# Reshaping a nanobody against an Anaeromyxobacter CBS domain protein

The surface this nanobody covers is made of short strands, a loop carrying charged residues, and one face of a helix. It belongs to a cyclic nucleotide-binding/CBS domain-containing protein from Anaeromyxobacter, and the sequence shown may be just one domain of it. All structures and binding outcomes here come from computation, and none from measurement.

Target: MKVKVQELMTRAVWTCRADDPMSVAARVMWEHDIGAVPVLGADEKIVGIVTDRDLCMSAYFTGEPLAAIPVEHAMSKVVFTIEPAHTVGEAEQLMRSKRVRRLPVVDAGKLVGMITLGDLARAAHTHKAVAASDVNAAFAAVVEPRRAPEAAAA

Starting nanobody: QVQLVESGGGLVQAGDSLRLACAASGITISNYVMGWFRQAPGKEREYIARIYDIGGIKYYADSVKGRYTISRDNAKNTAYLQMNSLKPEDTANYYCAARRLYRIVGSGEPLTYWGQGTQVTVSS

Numbering is sequential along each chain and follows no antibody scheme. The binder reaches the target through two loops, CDR2 (around positions 50–57) and CDR3 (from about 99 to 112). Each mutant is built on the running best, initially the starting nanobody, and compared with it.

## Leucine in place of Tyr52, tryptophan in place of Leu101

Q: Binder Tyr52 hydrogen-bonds to target Asp20 and rests against Pro21 and Val24. Binder Leu101 touches Val24 too, while its backbone bonds to Thr15. What do leucine at 52 and tryptophan at 101 do?

A: The mutant comes out far behind in the prediction, with no reliable placement on the target. Leucine cannot supply tyrosine's hydrogen bond, and tryptophan may fit poorly, but their effects cannot be separated.

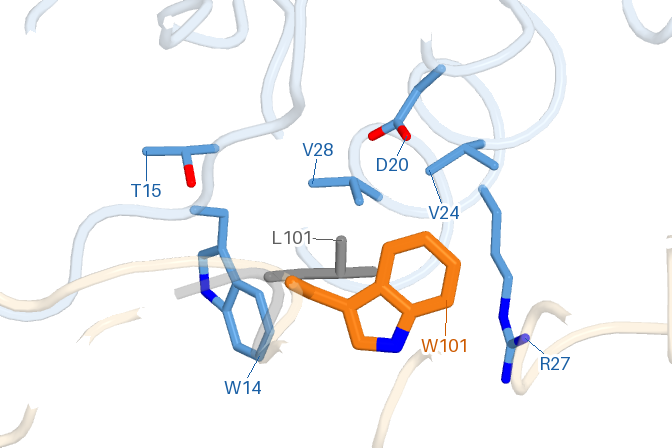
Tryptophan in place of Leu101 near target Trp14, Thr15 and Val24, with the old side chain gray, the new one orange and target residues blue. Dashes in these pictures mark polar contacts in a single prediction; the description keeps to bonds found in a majority of the models.

## Valine in place of Arg99, methionine in place of Leu101

Q: Binder Arg99 forms a salt bridge with target Asp20, yet lies against the similarly charged Arg17. What if it becomes valine, while Leu101, beside target Val24, becomes methionine?

A: The modelled interaction gets much weaker, and the binding position is uncertain. Methionine is a mild change, so suspicion falls on losing the salt bridge, which may outweigh any relief from repulsion.

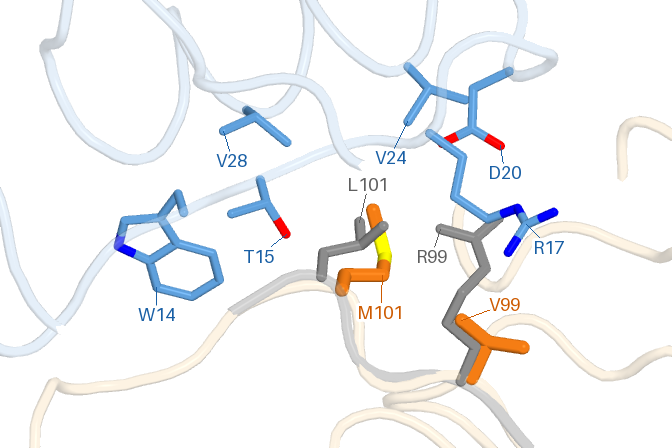
Valine in place of Arg99 and methionine in place of Leu101, near target Arg17, Asp20 and Val24.

## Tyrosine in place of Leu101, tryptophan in place of Arg103

Q: Binder Arg103 pairs its backbone with target Val13 and holds its positive charge near Lys110. How does tryptophan fare there, with tyrosine replacing Leu101 against target Val24?

A: The prediction is essentially level, so the running best stays. Both backbone attachments survive, Tyr101 also reaches target Val28, and Trp103 leans on Lys110. Large rings evidently fit, though the added contacts bring no net gain.

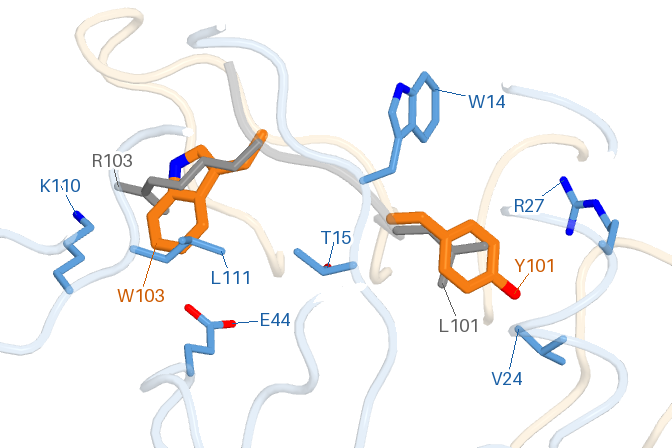
Tyrosine in place of Leu101 and tryptophan in place of Arg103, near target Thr15, Val24 and Lys110.

## Serine in place of Asp53, phenylalanine in place of Tyr102

Q: Binder Asp53 forms a salt bridge with target Arg27, and binder Tyr102 lies against Trp14. What follows from serine at 53 and phenylalanine at 102?

A: Predicted binding hardly changes, and neither substitution is kept. Ser53 makes no lasting contact, while Phe102 touches target Trp14 and Val28. Binder Ile57 gains target Pro21 and Ala67, and binder Ile104 gains Trp14, but the backbone bonds to Thr15 and Val13 disappear. Gains and losses may cancel.

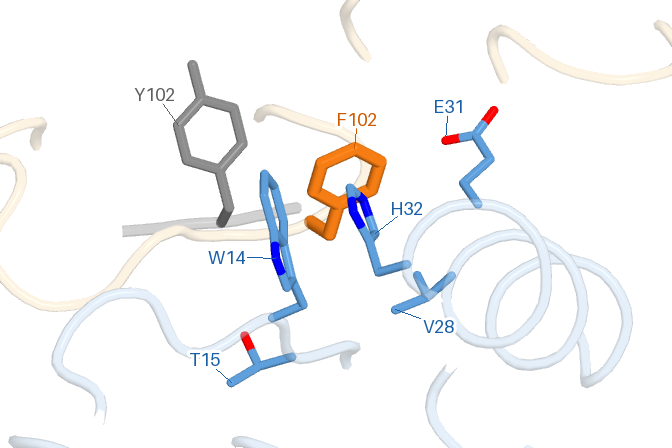
Phenylalanine in place of Tyr102, near target Trp14 and Val28.

## Arginine in place of Asp53, glycine in place of Tyr102

Q: Take the same residues, facing target Arg27 and Trp14. What about arginine at 53 and glycine at 102?

A: This pair is predicted to diminish binding sharply, leaving no dependable docking arrangement. Arginine would probably repel Arg27, and glycine leaves no side chain to cover Trp14. Either could be responsible.

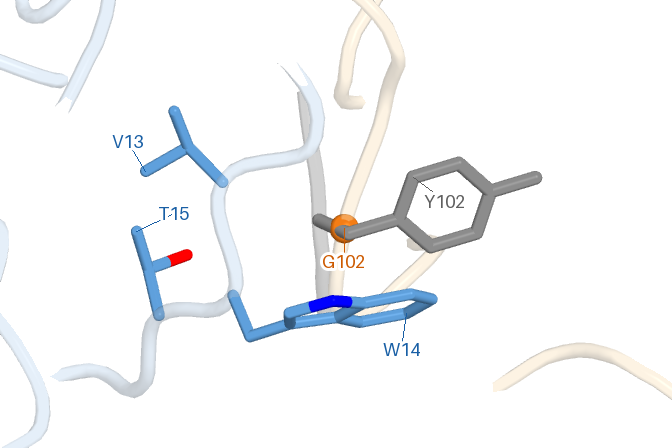
Glycine in place of Tyr102, near target Val13, Trp14 and Thr15.

## Tryptophan in place of Arg99, tyrosine in place of Leu101

Q: Binder Arg99 pairs with target Asp20, and Leu101 meets Val24. Can tryptophan and tyrosine take their respective places?

A: The mutant falls far behind in the prediction and finds no convincing position. Tyr101 was tolerated alongside Trp103, which points toward the loss of Arg99: bulk seems no substitute for its charge.

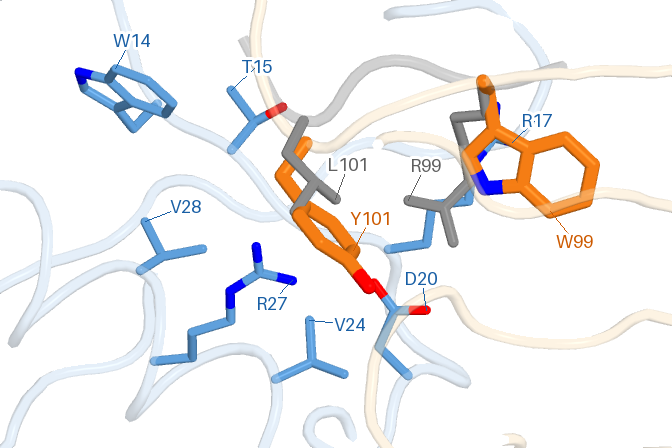
Tryptophan in place of Arg99 and tyrosine in place of Leu101, near target Arg17, Asp20 and Val24.

## Arginine in place of Tyr52, phenylalanine in place of Asp53

Q: Binder Tyr52 covers target Asp20, Pro21 and Val24, while Asp53 pairs with Arg27. What happens with arginine at 52 and phenylalanine at 53?

A: The modelled interaction becomes far weaker, and the complex is poorly defined. Arginine could in principle pair with Asp20, but may not replace a flat ring against Pro21 and Val24. Phenylalanine also removes a salt bridge.

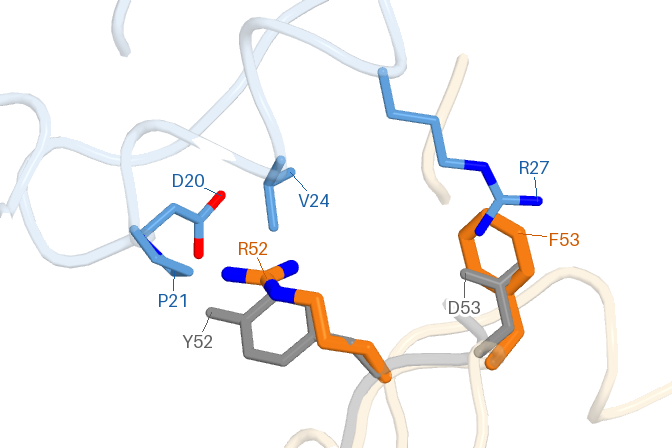
Arginine in place of Tyr52 and phenylalanine in place of Asp53, near target Asp20, Pro21, Val24 and Arg27.

## Tyrosine in place of Arg99, alanine in place of Val105

Q: Binder Val105 bonds to the backbone of target Arg11 and touches Arg11 and Val112. What if it shrinks to alanine, while tyrosine replaces Arg99, the partner of target Asp20?

A: The mutant comes out behind in the prediction, without a trustworthy pose. Alanine can still make backbone bonds, so the missing charge at 99 is again the likelier cause.

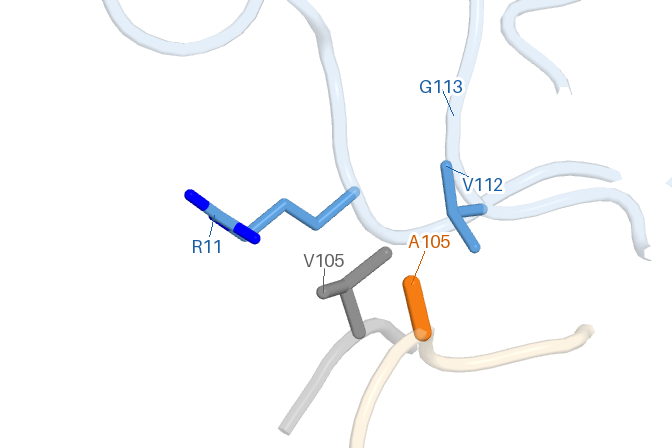
Alanine in place of Val105, near target Arg11 and Val112.

## Phenylalanine in place of Arg103, alanine in place of Val105

Q: Binder Arg103 sits on target Val13 near Lys110, and Val105 on Arg11 and Val112. How do phenylalanine at 103 and alanine at 105 fare?

A: Together they are predicted to boost binding, and this mutant becomes the running best. Phe103 keeps its backbone bond and settles against target Val13, Thr15, Leu111 and Val112, while Ala105 retains valine's contacts. Trading a repelled charge for nonpolar packing plausibly helps, although neither substitution is tested alone.

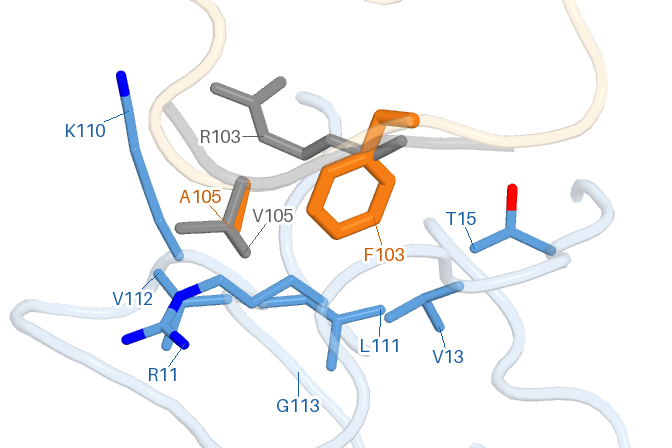
Phenylalanine in place of Arg103 and alanine in place of Val105, near target Arg11, Val13, Leu111 and Val112.

## Histidine in place of Arg50, aspartate in place of Ala105

Q: Binder Arg50 now forms salt bridges with target Asp19 and Asp20 and bonds to the Asp19 backbone. Ala105 touches target Arg11 and Val112. What do histidine at 50 and aspartate at 105 bring?

A: The modelled interaction gets much weaker, and no clear binding mode emerges. Histidine is shorter and mostly neutral, probably a poor partner for the aspartates. Asp105 may also pay for putting charge against Val112.

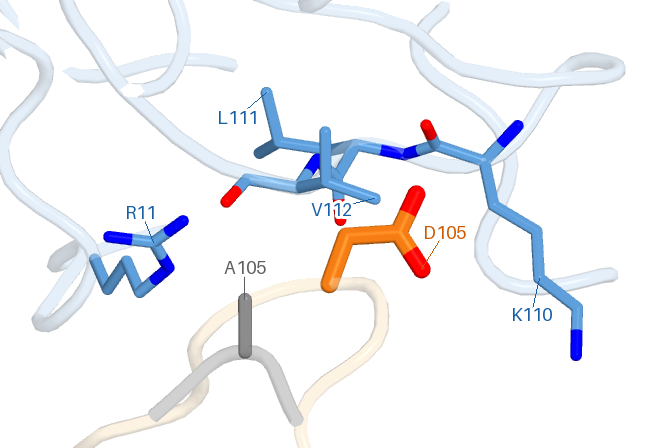
Aspartate in place of Ala105, near target Arg11 and Val112.

## Asparagine in place of Asp53, aspartate in place of Gly55

Q: Binder Asp53 pairs with target Arg27, whereas Gly55 has no regular contact. What if asparagine takes position 53 and aspartate position 55?

A: The mutant comes out ahead in the prediction, and both substitutions carry forward. Asp55 takes over the salt bridge, Asn53 has no persistent partner, and binder Ala105 loses its packing against target Arg11. The acid may reach Arg27 more comfortably from 55, though the contacts alone do not explain the gain.

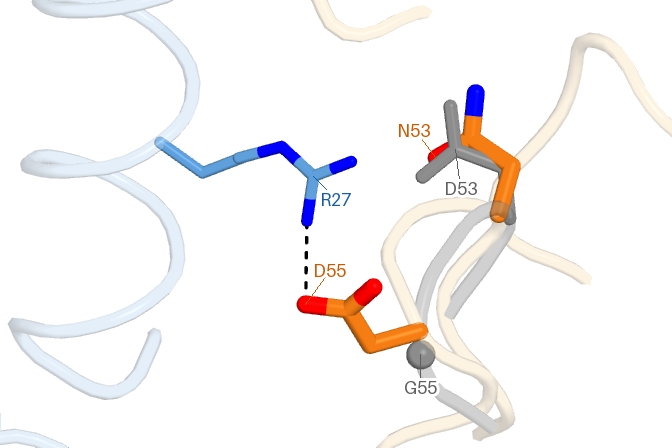
Asparagine in place of Asp53 and aspartate in place of Gly55, near target Arg27.

## Tyrosine in place of Phe103, proline in place of Ala105

Q: Binder Phe103 nestles against target Val13, Thr15 and Leu111. Ala105 touches Val112 and bonds to the Arg11 backbone. How do tyrosine at 103 and proline at 105 compare?

A: They are predicted to diminish binding. Tyr103 keeps its backbone bond but loses the packing, perhaps because its hydroxyl suits that spot poorly. Pro105 still touches Val112 but loses the bond to Arg11, as expected for a residue with no backbone NH.

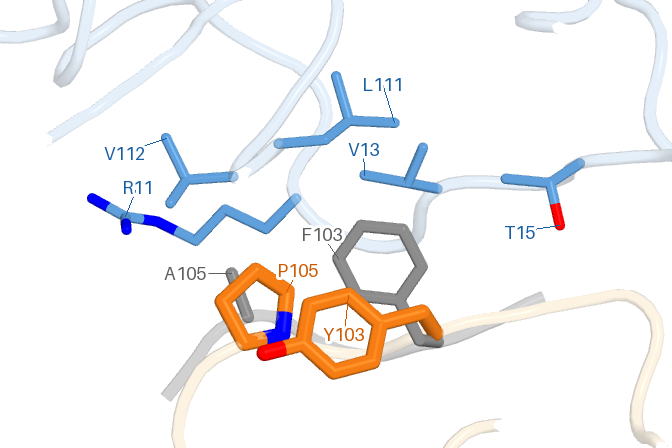
Tyrosine in place of Phe103 and proline in place of Ala105, near target Arg11, Val13, Leu111 and Val112.

## Lysine in place of Tyr52, glutamate in place of Ala105

Q: Binder Tyr52 bonds to target Asp20, and Ala105 to Arg11. What comes of the opposite charges, lysine at 52 and glutamate at 105?

A: The mutant ends up far behind in the prediction, and its placement is unreliable. A nearby opposite charge does not guarantee a salt bridge. Both positions also face nonpolar surface, target Pro21 and Val24 for one and Val112 for the other, which may disfavor charged groups.

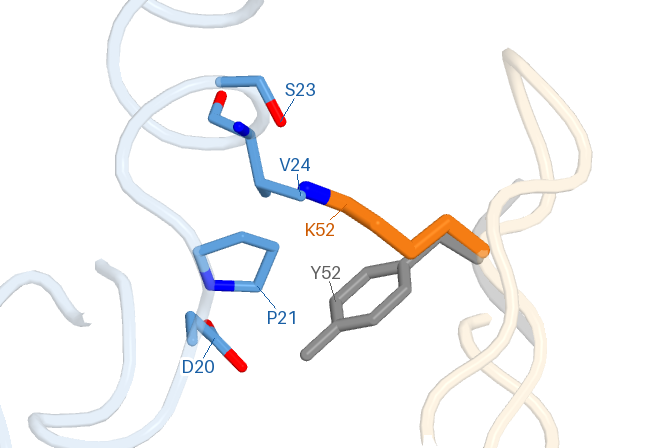
Lysine in place of Tyr52, near target Asp20, Pro21 and Val24.

## Proline in place of Ala105, arginine in place of Leu111

Q: The binder's own Leu111 rests against target Glu44. What if it becomes arginine, while proline replaces Ala105 beside target Arg11?

A: A large drop in binding is predicted, with no settled pose. Proline presumably forfeits the backbone bond again, and any attraction between the new arginine and Glu44 fails to compensate. Arginine's own effect remains unknown.

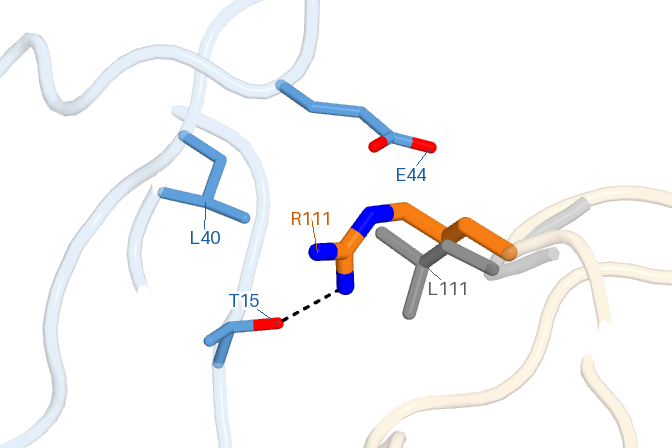
Arginine in place of binder Leu111, near target Leu40 and Glu44.

## Methionine in place of Leu101, leucine in place of Tyr102

Q: Binder Leu101 now touches target Trp14 and Val24 and bonds to Thr15, while Tyr102 lies on Trp14. What do methionine at 101 and leucine at 102 do?

A: The modelled interaction gets stronger, giving a new running best. Met101 keeps leucine's contacts and adds target Cys16 and Val28, while Leu102 spreads over Ala12, Val13 and Trp14. Binder Phe103 loses its packing on Val13, and binder Thr112 its hydrogen bond to target Glu44. Broader nonpolar coverage probably outweighs these losses, with the credit belonging to the pair.

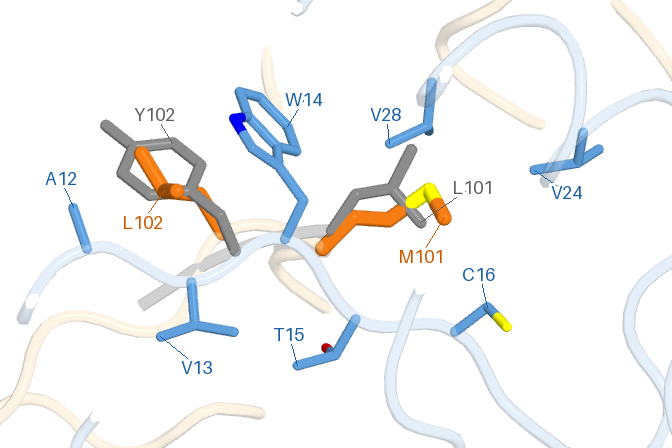
Methionine in place of Leu101 and leucine in place of Tyr102, near target Ala12, Trp14, Cys16, Val24 and Val28.

## Isoleucine in place of Met101, asparagine in place of Ala105

Q: Binder Met101 reaches target Trp14, Cys16, Val24 and Val28, and Ala105 sits by Arg11 and Val112. How do isoleucine at 101 and asparagine at 105 perform?

A: The mutant comes out far behind in the prediction. Ile101 keeps the Thr15 bonds but packs only against Trp14. Asn105 preserves alanine's contacts and adds a hydrogen bond to the Val112 backbone. The likelier culprit is isoleucine, which branches close to the backbone and apparently cannot reach the helix.

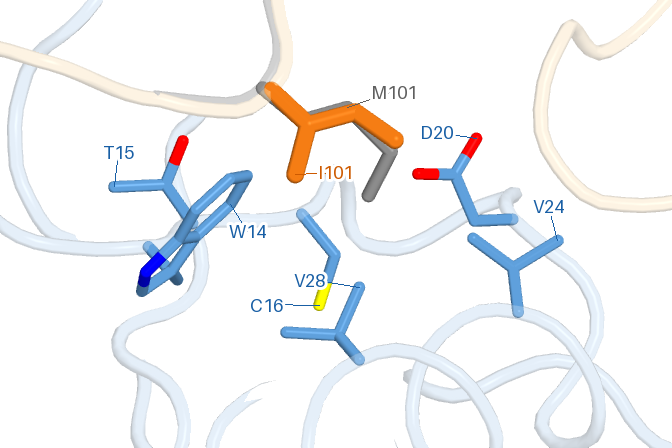
Isoleucine in place of Met101, near target Trp14, Cys16, Val24 and Val28.

## What this target wants from a binder

The overall best carries Asn53, Asp55, Met101, Leu102, Phe103 and Ala105. It comes out far ahead of the starting nanobody in the prediction, although its modelled interface is only moderately certain.

Final nanobody: QVQLVESGGGLVQAGDSLRLACAASGITISNYVMGWFRQAPGKEREYIARIYNIDGIKYYADSVKGRYTISRDNAKNTAYLQMNSLKPEDTANYYCAARRMLFIAGSGEPLTYWGQGTQVTVSS

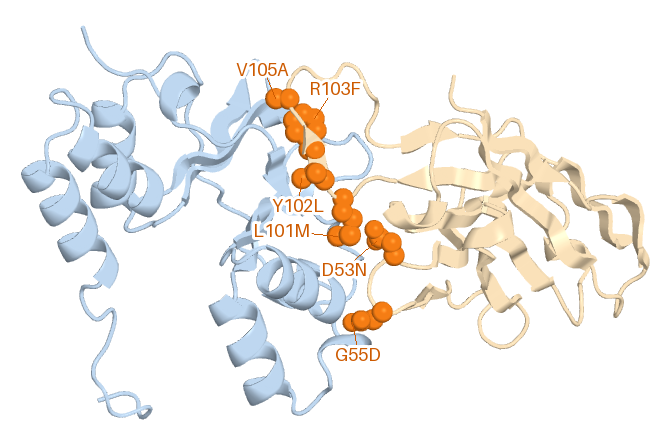
The whole final complex, with the target pale blue, the binder pale orange and the side chains that differ from the start shown as orange spheres.

The predictions favor a CDR3 that runs along the target's strand, with the backbones of binder positions 101, 103 and 105 bonded to target Thr15, Val13 and Arg11. Its side chains do best when nonpolar: methionine at 101 reaching Val24 and Val28, leucine at 102 over Trp14, phenylalanine at 103 against target Leu111, and a small alanine at 105 beside Val112. Binder Ile104 and Leu111 add packing against target Ala12 and Glu44.

Around that core, they favor binder Arg50 and Arg99 facing target Asp19 and Asp20, Tyr52 bonding to Asp20 while covering Pro21 and Val24, and an acid at 55 paired with Arg27.

They disfavor mutants that replace Arg50, Tyr52 or Arg99, or that carry isoleucine at 101, glycine at 102, or proline or an acid at 105. Because every mutant changes two residues, these warnings about single positions remain inferences.